Biochemist: The target is an IPExxxVDY family protein from a Flavobacteriales bacterium: MKKTLFLDDIGLPEIKVLAINSHAKAYKLCWNINKELKLNFQKSEYKEITTQQKFLQYKHYNNDEVEYNIIANRSQRGYFIPDQKGVNYFLIINKKKTEYQKKEIIEKLRGNKEILYVSEIEIKKSTYIERFINDTKN

The starting design is a 66-residue minibinder: SSPDEILALAQRLMDEDEQQSAASAAGPDADAANAVDTPLEQEIWRLLQEYRRRLQEAEQAQRQQQ

Backbone model:
Amino acid sequence: MKKTLFLDDIGLPEIKVLAINSHAKAYKLCWNINKELKLNFQKSEYKEITTQQKFLQYKHYNNDEVEYNIIANRSQRGYFIPDQKGVNYFLIINKKKTEYQKKEIIEKLRGNKEILYVSEIEIKKSTYIERFINDTKN
Amino acid sequence: SSPDEILALAQRLMDEDEQQSAASAAGPDADAANAVDTPLEQEIWRLLQEYRRRLQEAEQAQRQQQ
């Protein structure tokens, strides 16, 4: 069974979402992140079932589980998270991190010359929280 | 091809991709244009992954000689 958002949101998965503003194309952003954070993002694709929109996506696996997702917020037809139109990319952290580990990730991202801005999104207030939680295997 | 030649080709193609995007970037639709995964961008990503693979192989070969 795929991960599903429960409407009462009790027991929400412990994910963290960072908003990344960058004018770089997704492949260039992810290549630079792979170099600087010593990660291995692999090309994937997010396909939104309801709207049939496709969003550029890159995944980093750890022990055969997705640890990080990068998803472009814009498709040719709309937005991955429509109430956050100013965001270019989301970095979804699917595994629990300490505050120190999260701060280190943010600092390394902010040191990347292709990245203009990094901030954490409060996902409990998003009407599209289900999209952050649904992890596709495709 | 050597890893350095693969990277140089990828970097040249990235420069061409950026020049083509700058020439076509006009108005509010630039973000939508950047949402496209073009054949050129797919080839650039493939070359970058091949470069990474070649570096890993060279490192493995070096360790086996030590």
């Amino acid at each position: 069974m795929k991960k599903t958002l429960f409407l009462d949101d009790i027991g929400l998965p412990e994910i963290k979402v960072l908003a990344i503003n960058s004018h770089a194309k997704a492949y260039k952003l992810c290549w630079n992140i792979n170099k600087e954070l010593k990660l291995n993002f692999q090309k994937s694709e997010y396909k939104e079932i309801t709207t049939q929109q496709k969003f550029l996506q890159y995944k980093h696996y750890n022990n055969d589980e997705v640890e990080y997702n990068i998803i472009a917020n814009r498709s040719q037809r709309g937005y991955f998270i429509p109430d956050q139109k100013g965001v270019n990319y989301f970095l979804i952290i699917n595994k629990k991190k300490t505050e120190y580990q999260k701060k280190e990730i943010i600092e390394k991202l902010r040191g990347n010359k292709e990245i203009l801005y990094v901030s954490e999104i409060e996902i409990k207030k998003s009407t599209y929280i289900e999209r952050f939680i649904n992890d596709t295997k495709n | 091809s050597s890893p350095d030649e693969i990277l140089a080709l990828a970097q040249r193609l990235m420069d061409e991709d950026e020049q083509q995007s700058a020439a076509s970037a006009a108005g509010p639709d630039a973000d939508a244009a950047n949402a496209v995964d073009t054949p050129l961008e797919q080839e650039i990503w493939r070359l970058l992954q091949e470069y990474r693979r070649r570096l890993q192989e060279a490192e493995q070969a070096q360790r086996q000689q030590q």

How does it sit?

Structural biologist: Binder helices 1 and 3 cover the target's Tyr27, with Asp17 and Glu41 forming salt bridges to target Lys25. Helix 3 also lies against target Trp31, while helix 2 and the following loop meet the target's Arg74 to Gln76 loop. These structures and all effects on binding are a model's judgements of the interface, not measurements.

Biochemist: What does Asn34Asp/Ile44Leu do to the binder?

Structural biologist: It is predicted to weaken binding. In helix 2, Asp34 loses asparagine's faint contacts with target Lys25 and Leu56. Leu44 still meets target Tyr27, but binder Asp17 loses its hydrogen bond to that tyrosine. The starting design remains the current lead.

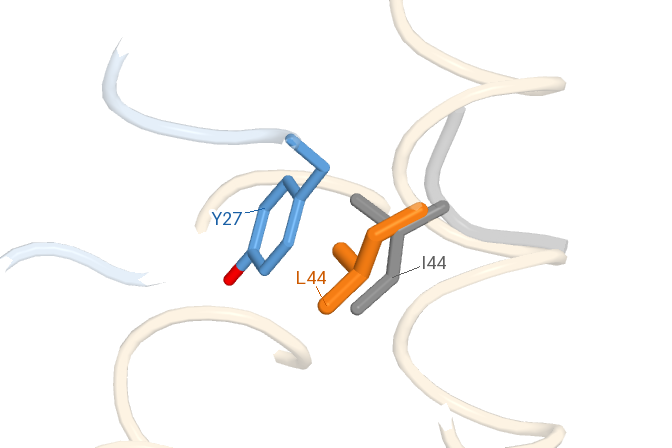
Ile44Leu beside target Tyr27, with the old side chain gray, the new one orange and the target blue. Dashes in these pictures mark polar contacts in a single prediction; the text follows the consensus of the predictions, so the two can differ.

Biochemist: And Val36Leu/Glu41Ala/Leu48Phe/Ala61Gln?

Structural biologist: This mutant is a better predicted binder and becomes the current lead. Leu36 and Phe48 offer larger side chains to the same target partners, Gln76 and Trp31 respectively. Ala41 gives up the salt bridge to target Lys25 but stays against Tyr27, and Gln61 makes no lasting contact. Binder Asn34 gains a hydrogen bond to the target's His23 backbone. Improved packing may outweigh the lost charge pair, though no replacement can be credited alone.

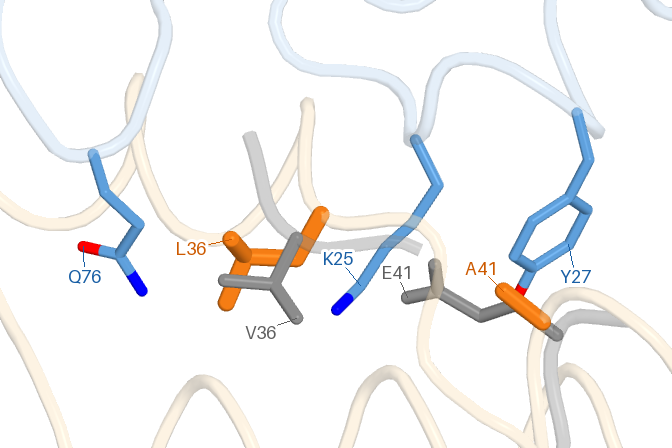
Glu41Ala and Val36Leu with target Lys25, Tyr27 and Gln76.

Biochemist: What about Pro28Glu/Gln42Tyr?

Structural biologist: It is a poorer predicted binder. Loop position 28 loses its backbone hydrogen bond to target Arg74, and position 42 no longer grazes target Lys43. Proline's rigidity may help position helix 2, where Asn34 also loses a backbone hydrogen bond to target Ala26.

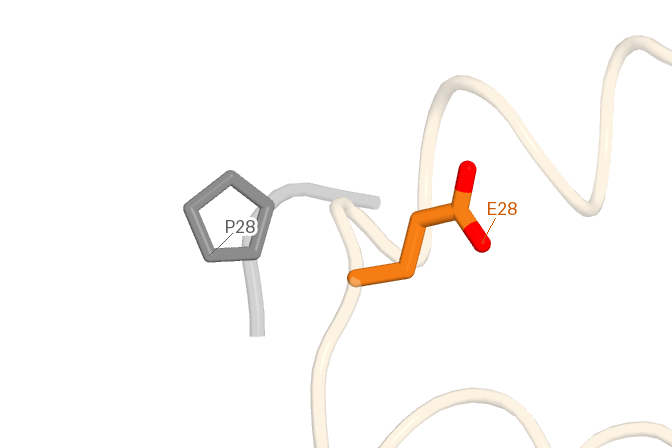
Pro28Glu, with the old binder laid onto the new pose.

Biochemist: And Leu7Met/Ala32Leu?

Structural biologist: The pair is predicted to strengthen binding, and both carry forward into the current lead. Alanine at 32 reaches only target Arg74, whereas leucine also covers Ser75, and neighbouring binder Asp31 gains a hydrogen bond to target His23. Position 7 only brushes target Trp31 either way, so Leu32 seems the likelier contributor, although it is not isolated.

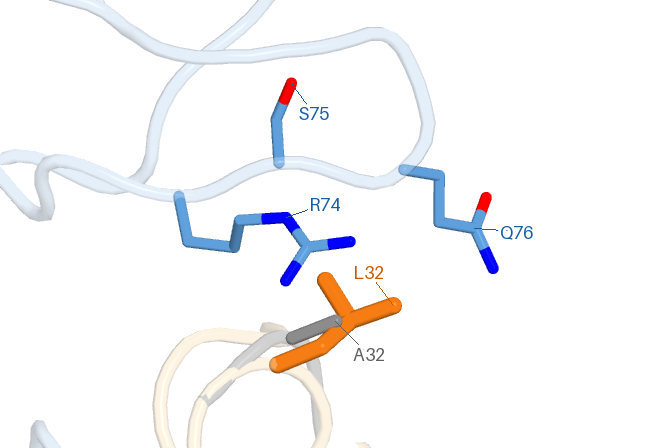
Ala32Leu with target Arg74, Ser75 and Gln76.

Biochemist: How does Leu32Thr/Asn34Tyr/Ala41Arg/Phe48Leu fare?

Structural biologist: It is predicted to weaken binding. Thr32 scarcely reaches the target loop, Tyr34 turns from target His23 toward Asn88 and Tyr89, and Leu48 loses target Tyr27. Arg41 also puts a positive charge near target Lys25, probably causing repulsion.

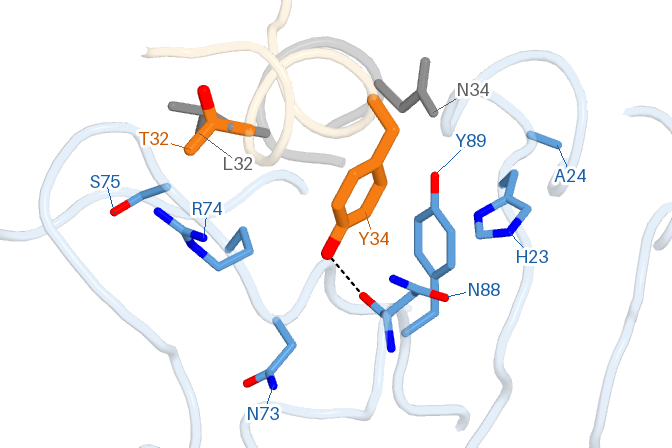
Asn34Tyr and Leu32Thr with target His23, Arg74, Asn88 and Tyr89.

Biochemist: And Asp31Glu/Asn34Arg?

Structural biologist: That is a far poorer predicted binder, with no reliable placement on the target. Both original side chains are short and hydrogen-bond to target His23, so longer ones may not fit that geometry.

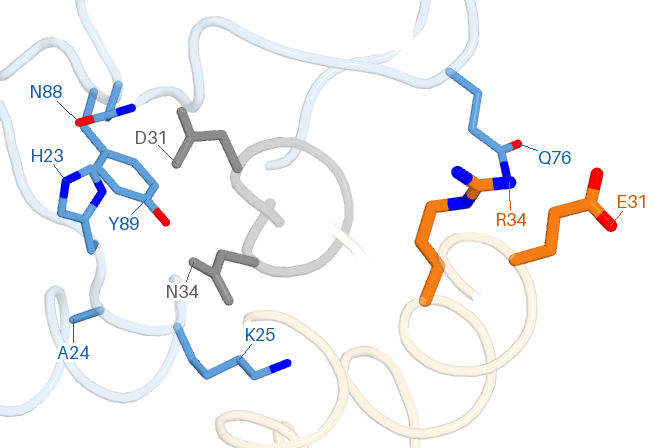
Asn34Arg and Asp31Glu laid onto the earlier pose, near target His23, Ala24 and Lys25.

Biochemist: What about Asn34Arg/Gln56Glu?

Structural biologist: It is predicted to weaken binding greatly, and its position is again uncertain. Gln56 has no stable target contact to lose, so suspicion falls on replacing Asn34, which nestles against target His23 through Ala26.

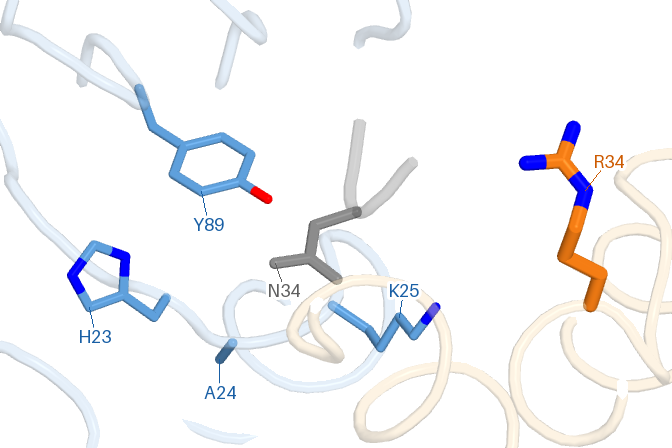
Asn34Arg laid onto the earlier pose, near target His23, Lys25 and Tyr89.

Biochemist: And Leu36Met/Trp45Leu?

Structural biologist: This is a poorer predicted binder. Met36 keeps the contact with target Gln76. Trp45 in helix 3, however, spans target Tyr27, Cys30, Trp31, Lys43 and Tyr58, and leucine retains only Tyr58. It is probably too small to replace the broad indole ring.

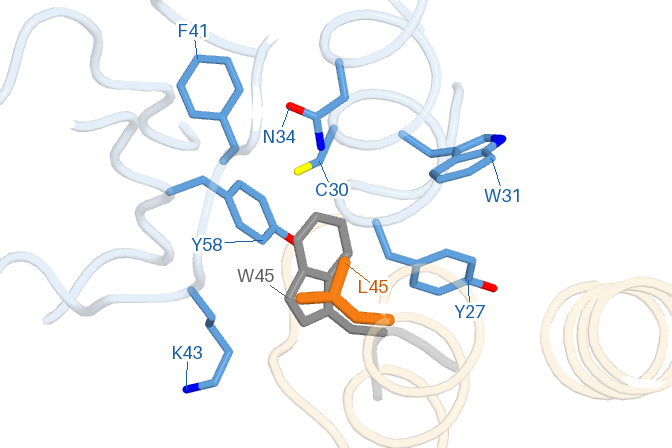
Trp45Leu with target Tyr27, Cys30, Trp31, Lys43 and Tyr58.

Biochemist: What does Ala41Tyr/Phe48Leu do?

Structural biologist: Together they are predicted to weaken binding. Tyr41 adds contact with target Lys25, while Leu48 keeps target Trp31 but loses Tyr27. An aromatic ring bridging those two may be worth more than extra bulk at 41.

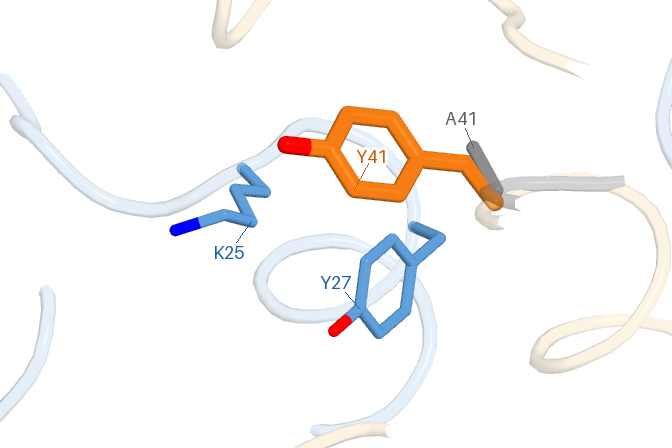
Ala41Tyr with target Lys25 and Tyr27.

Biochemist: And Asn34Arg/Arg52Met?

Structural biologist: The mutant is a much poorer predicted binder and sits differently. Arg34 finds no lasting partner. Met52 still touches target Trp31, but its nonpolar side chain cannot reproduce arginine's hydrogen bonds to target Asn40 and the Leu39 backbone.

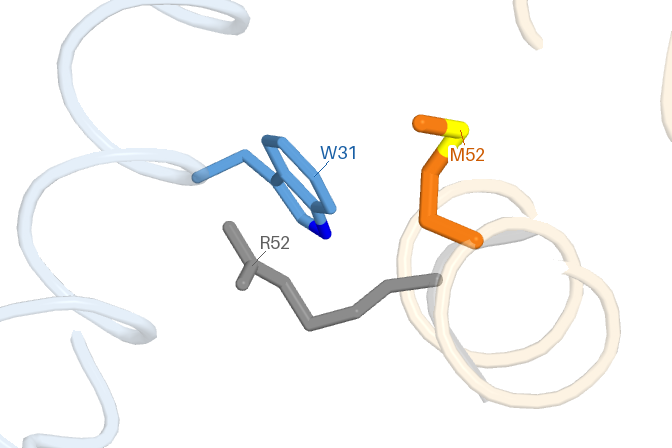
Arg52Met near target Trp31, with the old binder laid onto the new pose.

Biochemist: How about Asn34Gln/Gln49Phe?

Structural biologist: It is predicted to weaken binding sharply. Glutamine moves the amide at 34 one carbon outward, and phenylalanine adds bulk where Gln49 only skims target Trp31, Asn40 and Phe41. Without a trustworthy pose, contacts cannot say which matters.

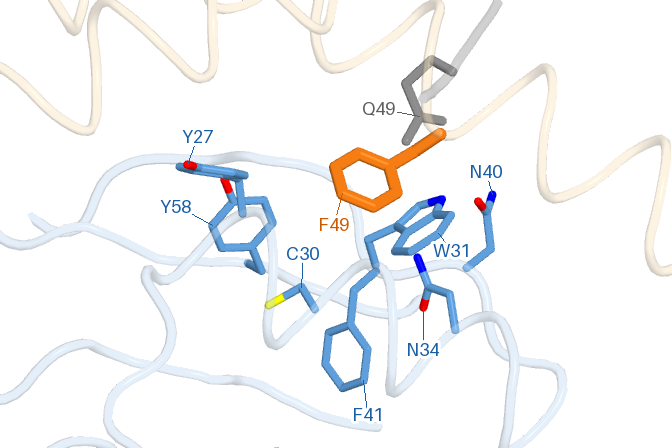
Gln49Phe with target Trp31, Asn40 and Phe41.

Biochemist: And Leu32Ser/Trp45Phe?

Structural biologist: That gives a poorer predicted binder. Ser32 hydrogen-bonds to target Arg74 but lets go of Ser75. Phe45 keeps most of tryptophan's partners and adds target Gln42, yet loses target Trp31, suggesting that ring size matters as well as aromaticity.

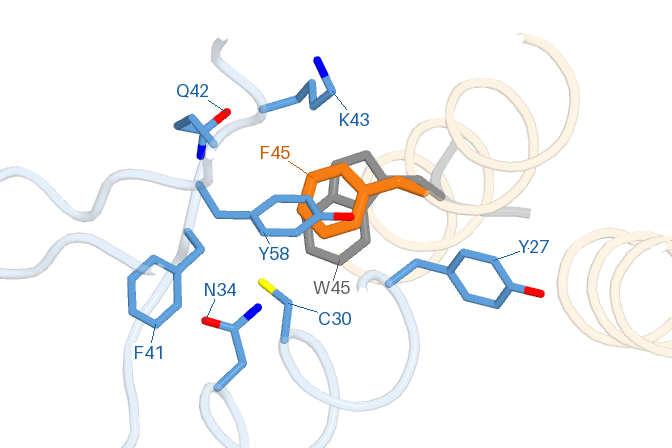
Trp45Phe with target Tyr27, Cys30, Gln42, Lys43 and Tyr58.

Biochemist: What about Asp31Glu/Asn34Arg/Ile44Val/Phe48Leu?

Structural biologist: It is a far poorer predicted binder, with no dependable docking. It repeats the earlier pair beside target His23 and shrinks two side chains that cover target Tyr27. That pair fares very poorly by itself, so the other replacements are hard to judge.

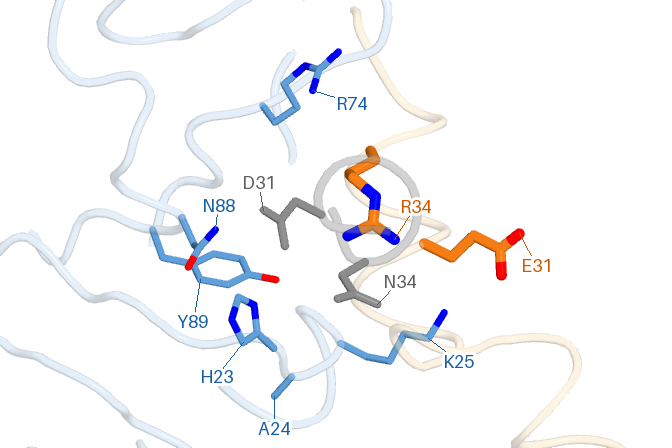
Asn34Arg and Asp31Glu laid onto the earlier pose, near target His23, Lys25 and Arg74.

Biochemist: And Leu32Glu/Asn34Arg?

Structural biologist: This combination is predicted to weaken binding. Glu32 trades leucine's packing for a salt bridge to target Arg74 and contact with Gln76. Arg34 lies along target His23 to Lys25, so arginine can be accommodated, but asparagine's hydrogen bonds disappear, as does binder Asp31's.

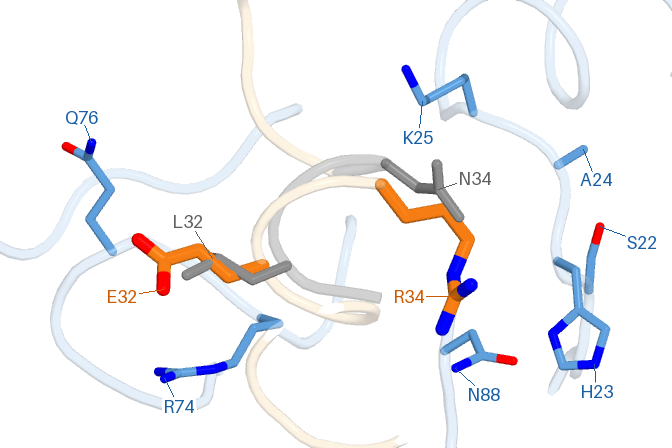
Asn34Arg and Leu32Glu with target His23, Lys25, Arg74 and Gln76.

Biochemist: How does Met14Phe/Asp17His/Ala41Arg/Gln42Arg fare?

Structural biologist: It is predicted to weaken binding severely, and cannot be placed with confidence. Removing Asp17's negative charge and adding arginines near target Lys25 and Lys43 plausibly spoils the charge match. Phe14 also changes a side chain resting on target Tyr27.

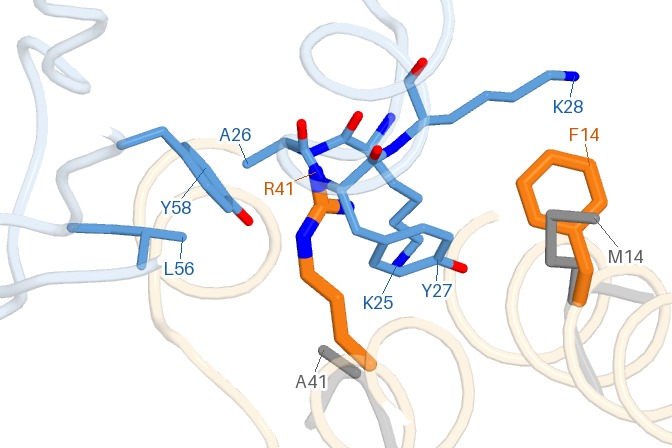
Met14Phe and Ala41Arg laid onto the earlier pose, near target Lys25, Tyr27 and Lys28.

Biochemist: And Asn34Met/Ala41Asp?

Structural biologist: It is a poorer predicted binder. Asp41 restores a salt bridge to target Lys25, but Met34 merely rests against target His23 and Tyr89, without asparagine's hydrogen bonds. Binder Ser21 and Asp31 lose theirs too, and the new charge pair apparently cannot compensate.

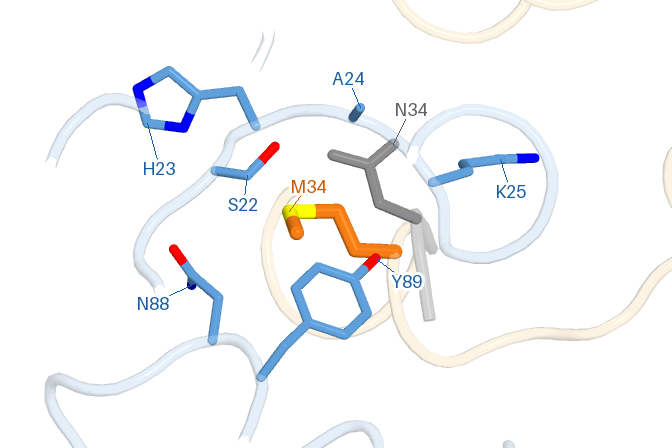
Asn34Met with target His23 and Tyr89.

Biochemist: What about Met14Arg/Asp31Glu/Ala41Pro/Arg52Asn?

Structural biologist: This is a much poorer predicted binder, whose pose is unresolved. Proline may distort helix 3, Asn52 may fall short of target Leu39 and Asn40, and Arg14 brings positive charge toward target lysines. Their effects cannot be separated.

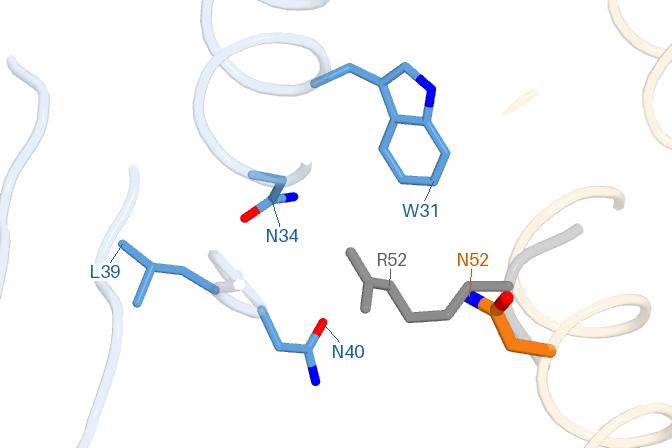
Arg52Asn laid onto the earlier pose, near target Trp31, Leu39 and Asn40.

Biochemist: And Asp17Glu/Glu18Val/Phe48Trp/Arg52Lys?

Structural biologist: These are predicted to weaken binding greatly. Glu17 keeps the salt bridge to target Lys25 but loses Tyr27, and Val18 leaves that lysine. Trp48 shifts from target Tyr27 toward the target's Asn34, Lys35 and Asn40, while Lys52 lacks arginine's hydrogen bonds. Even similar side chains can miss specific contacts.

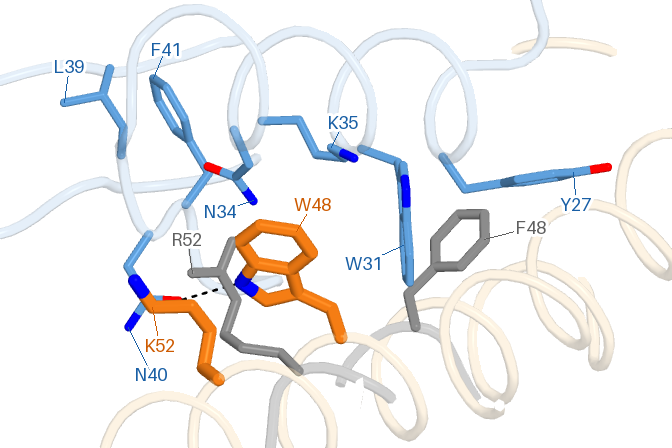
Phe48Trp and Arg52Lys with target Tyr27, Trp31, Lys35 and Asn40.

Biochemist: Which design is best overall?

Structural biologist: The best predicted binder carries Leu7Met/Ala32Leu/Val36Leu/Glu41Ala/Leu48Phe/Ala61Gln and has a confidently modelled interface: SSPDEIMALAQRLMDEDEQQSAASAAGPDADLANALDTPLAQEIWRLFQEYRRRLQEAEQQQRQQQ

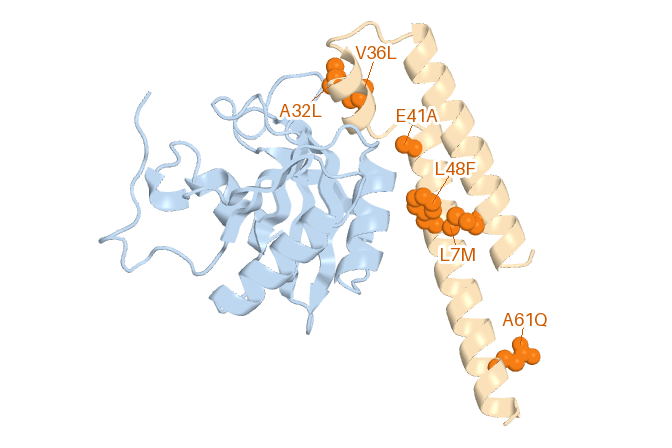
The final complex, with the target pale blue, the binder pale orange and side chains that differ from the start as orange spheres.

Biochemist: So what does this target want from a binder?

Structural biologist: The predictions favor hydrophobic cover for target Tyr27 and Trp31: binder Trp45 and Phe48 span both, supported by Met14, Ala41, Ile44 and Tyr51. Leucines at 32 and 36 suit the target's Arg74 to Gln76 loop. Around these, they favor precise polar contacts: binder Asp31 and Asn34 at target His23, Asp17 at target Lys25 and Tyr27, Asp37 at target Lys43, and Arg52 at target Leu39 and Asn40.

Every mutant combines replacements, so lessons about single positions are inferences. Still, the predictions argue against shrinking Trp45, placing positive charge near target Lys25, or replacing Arg52 or Asn34, even with close chemical relatives.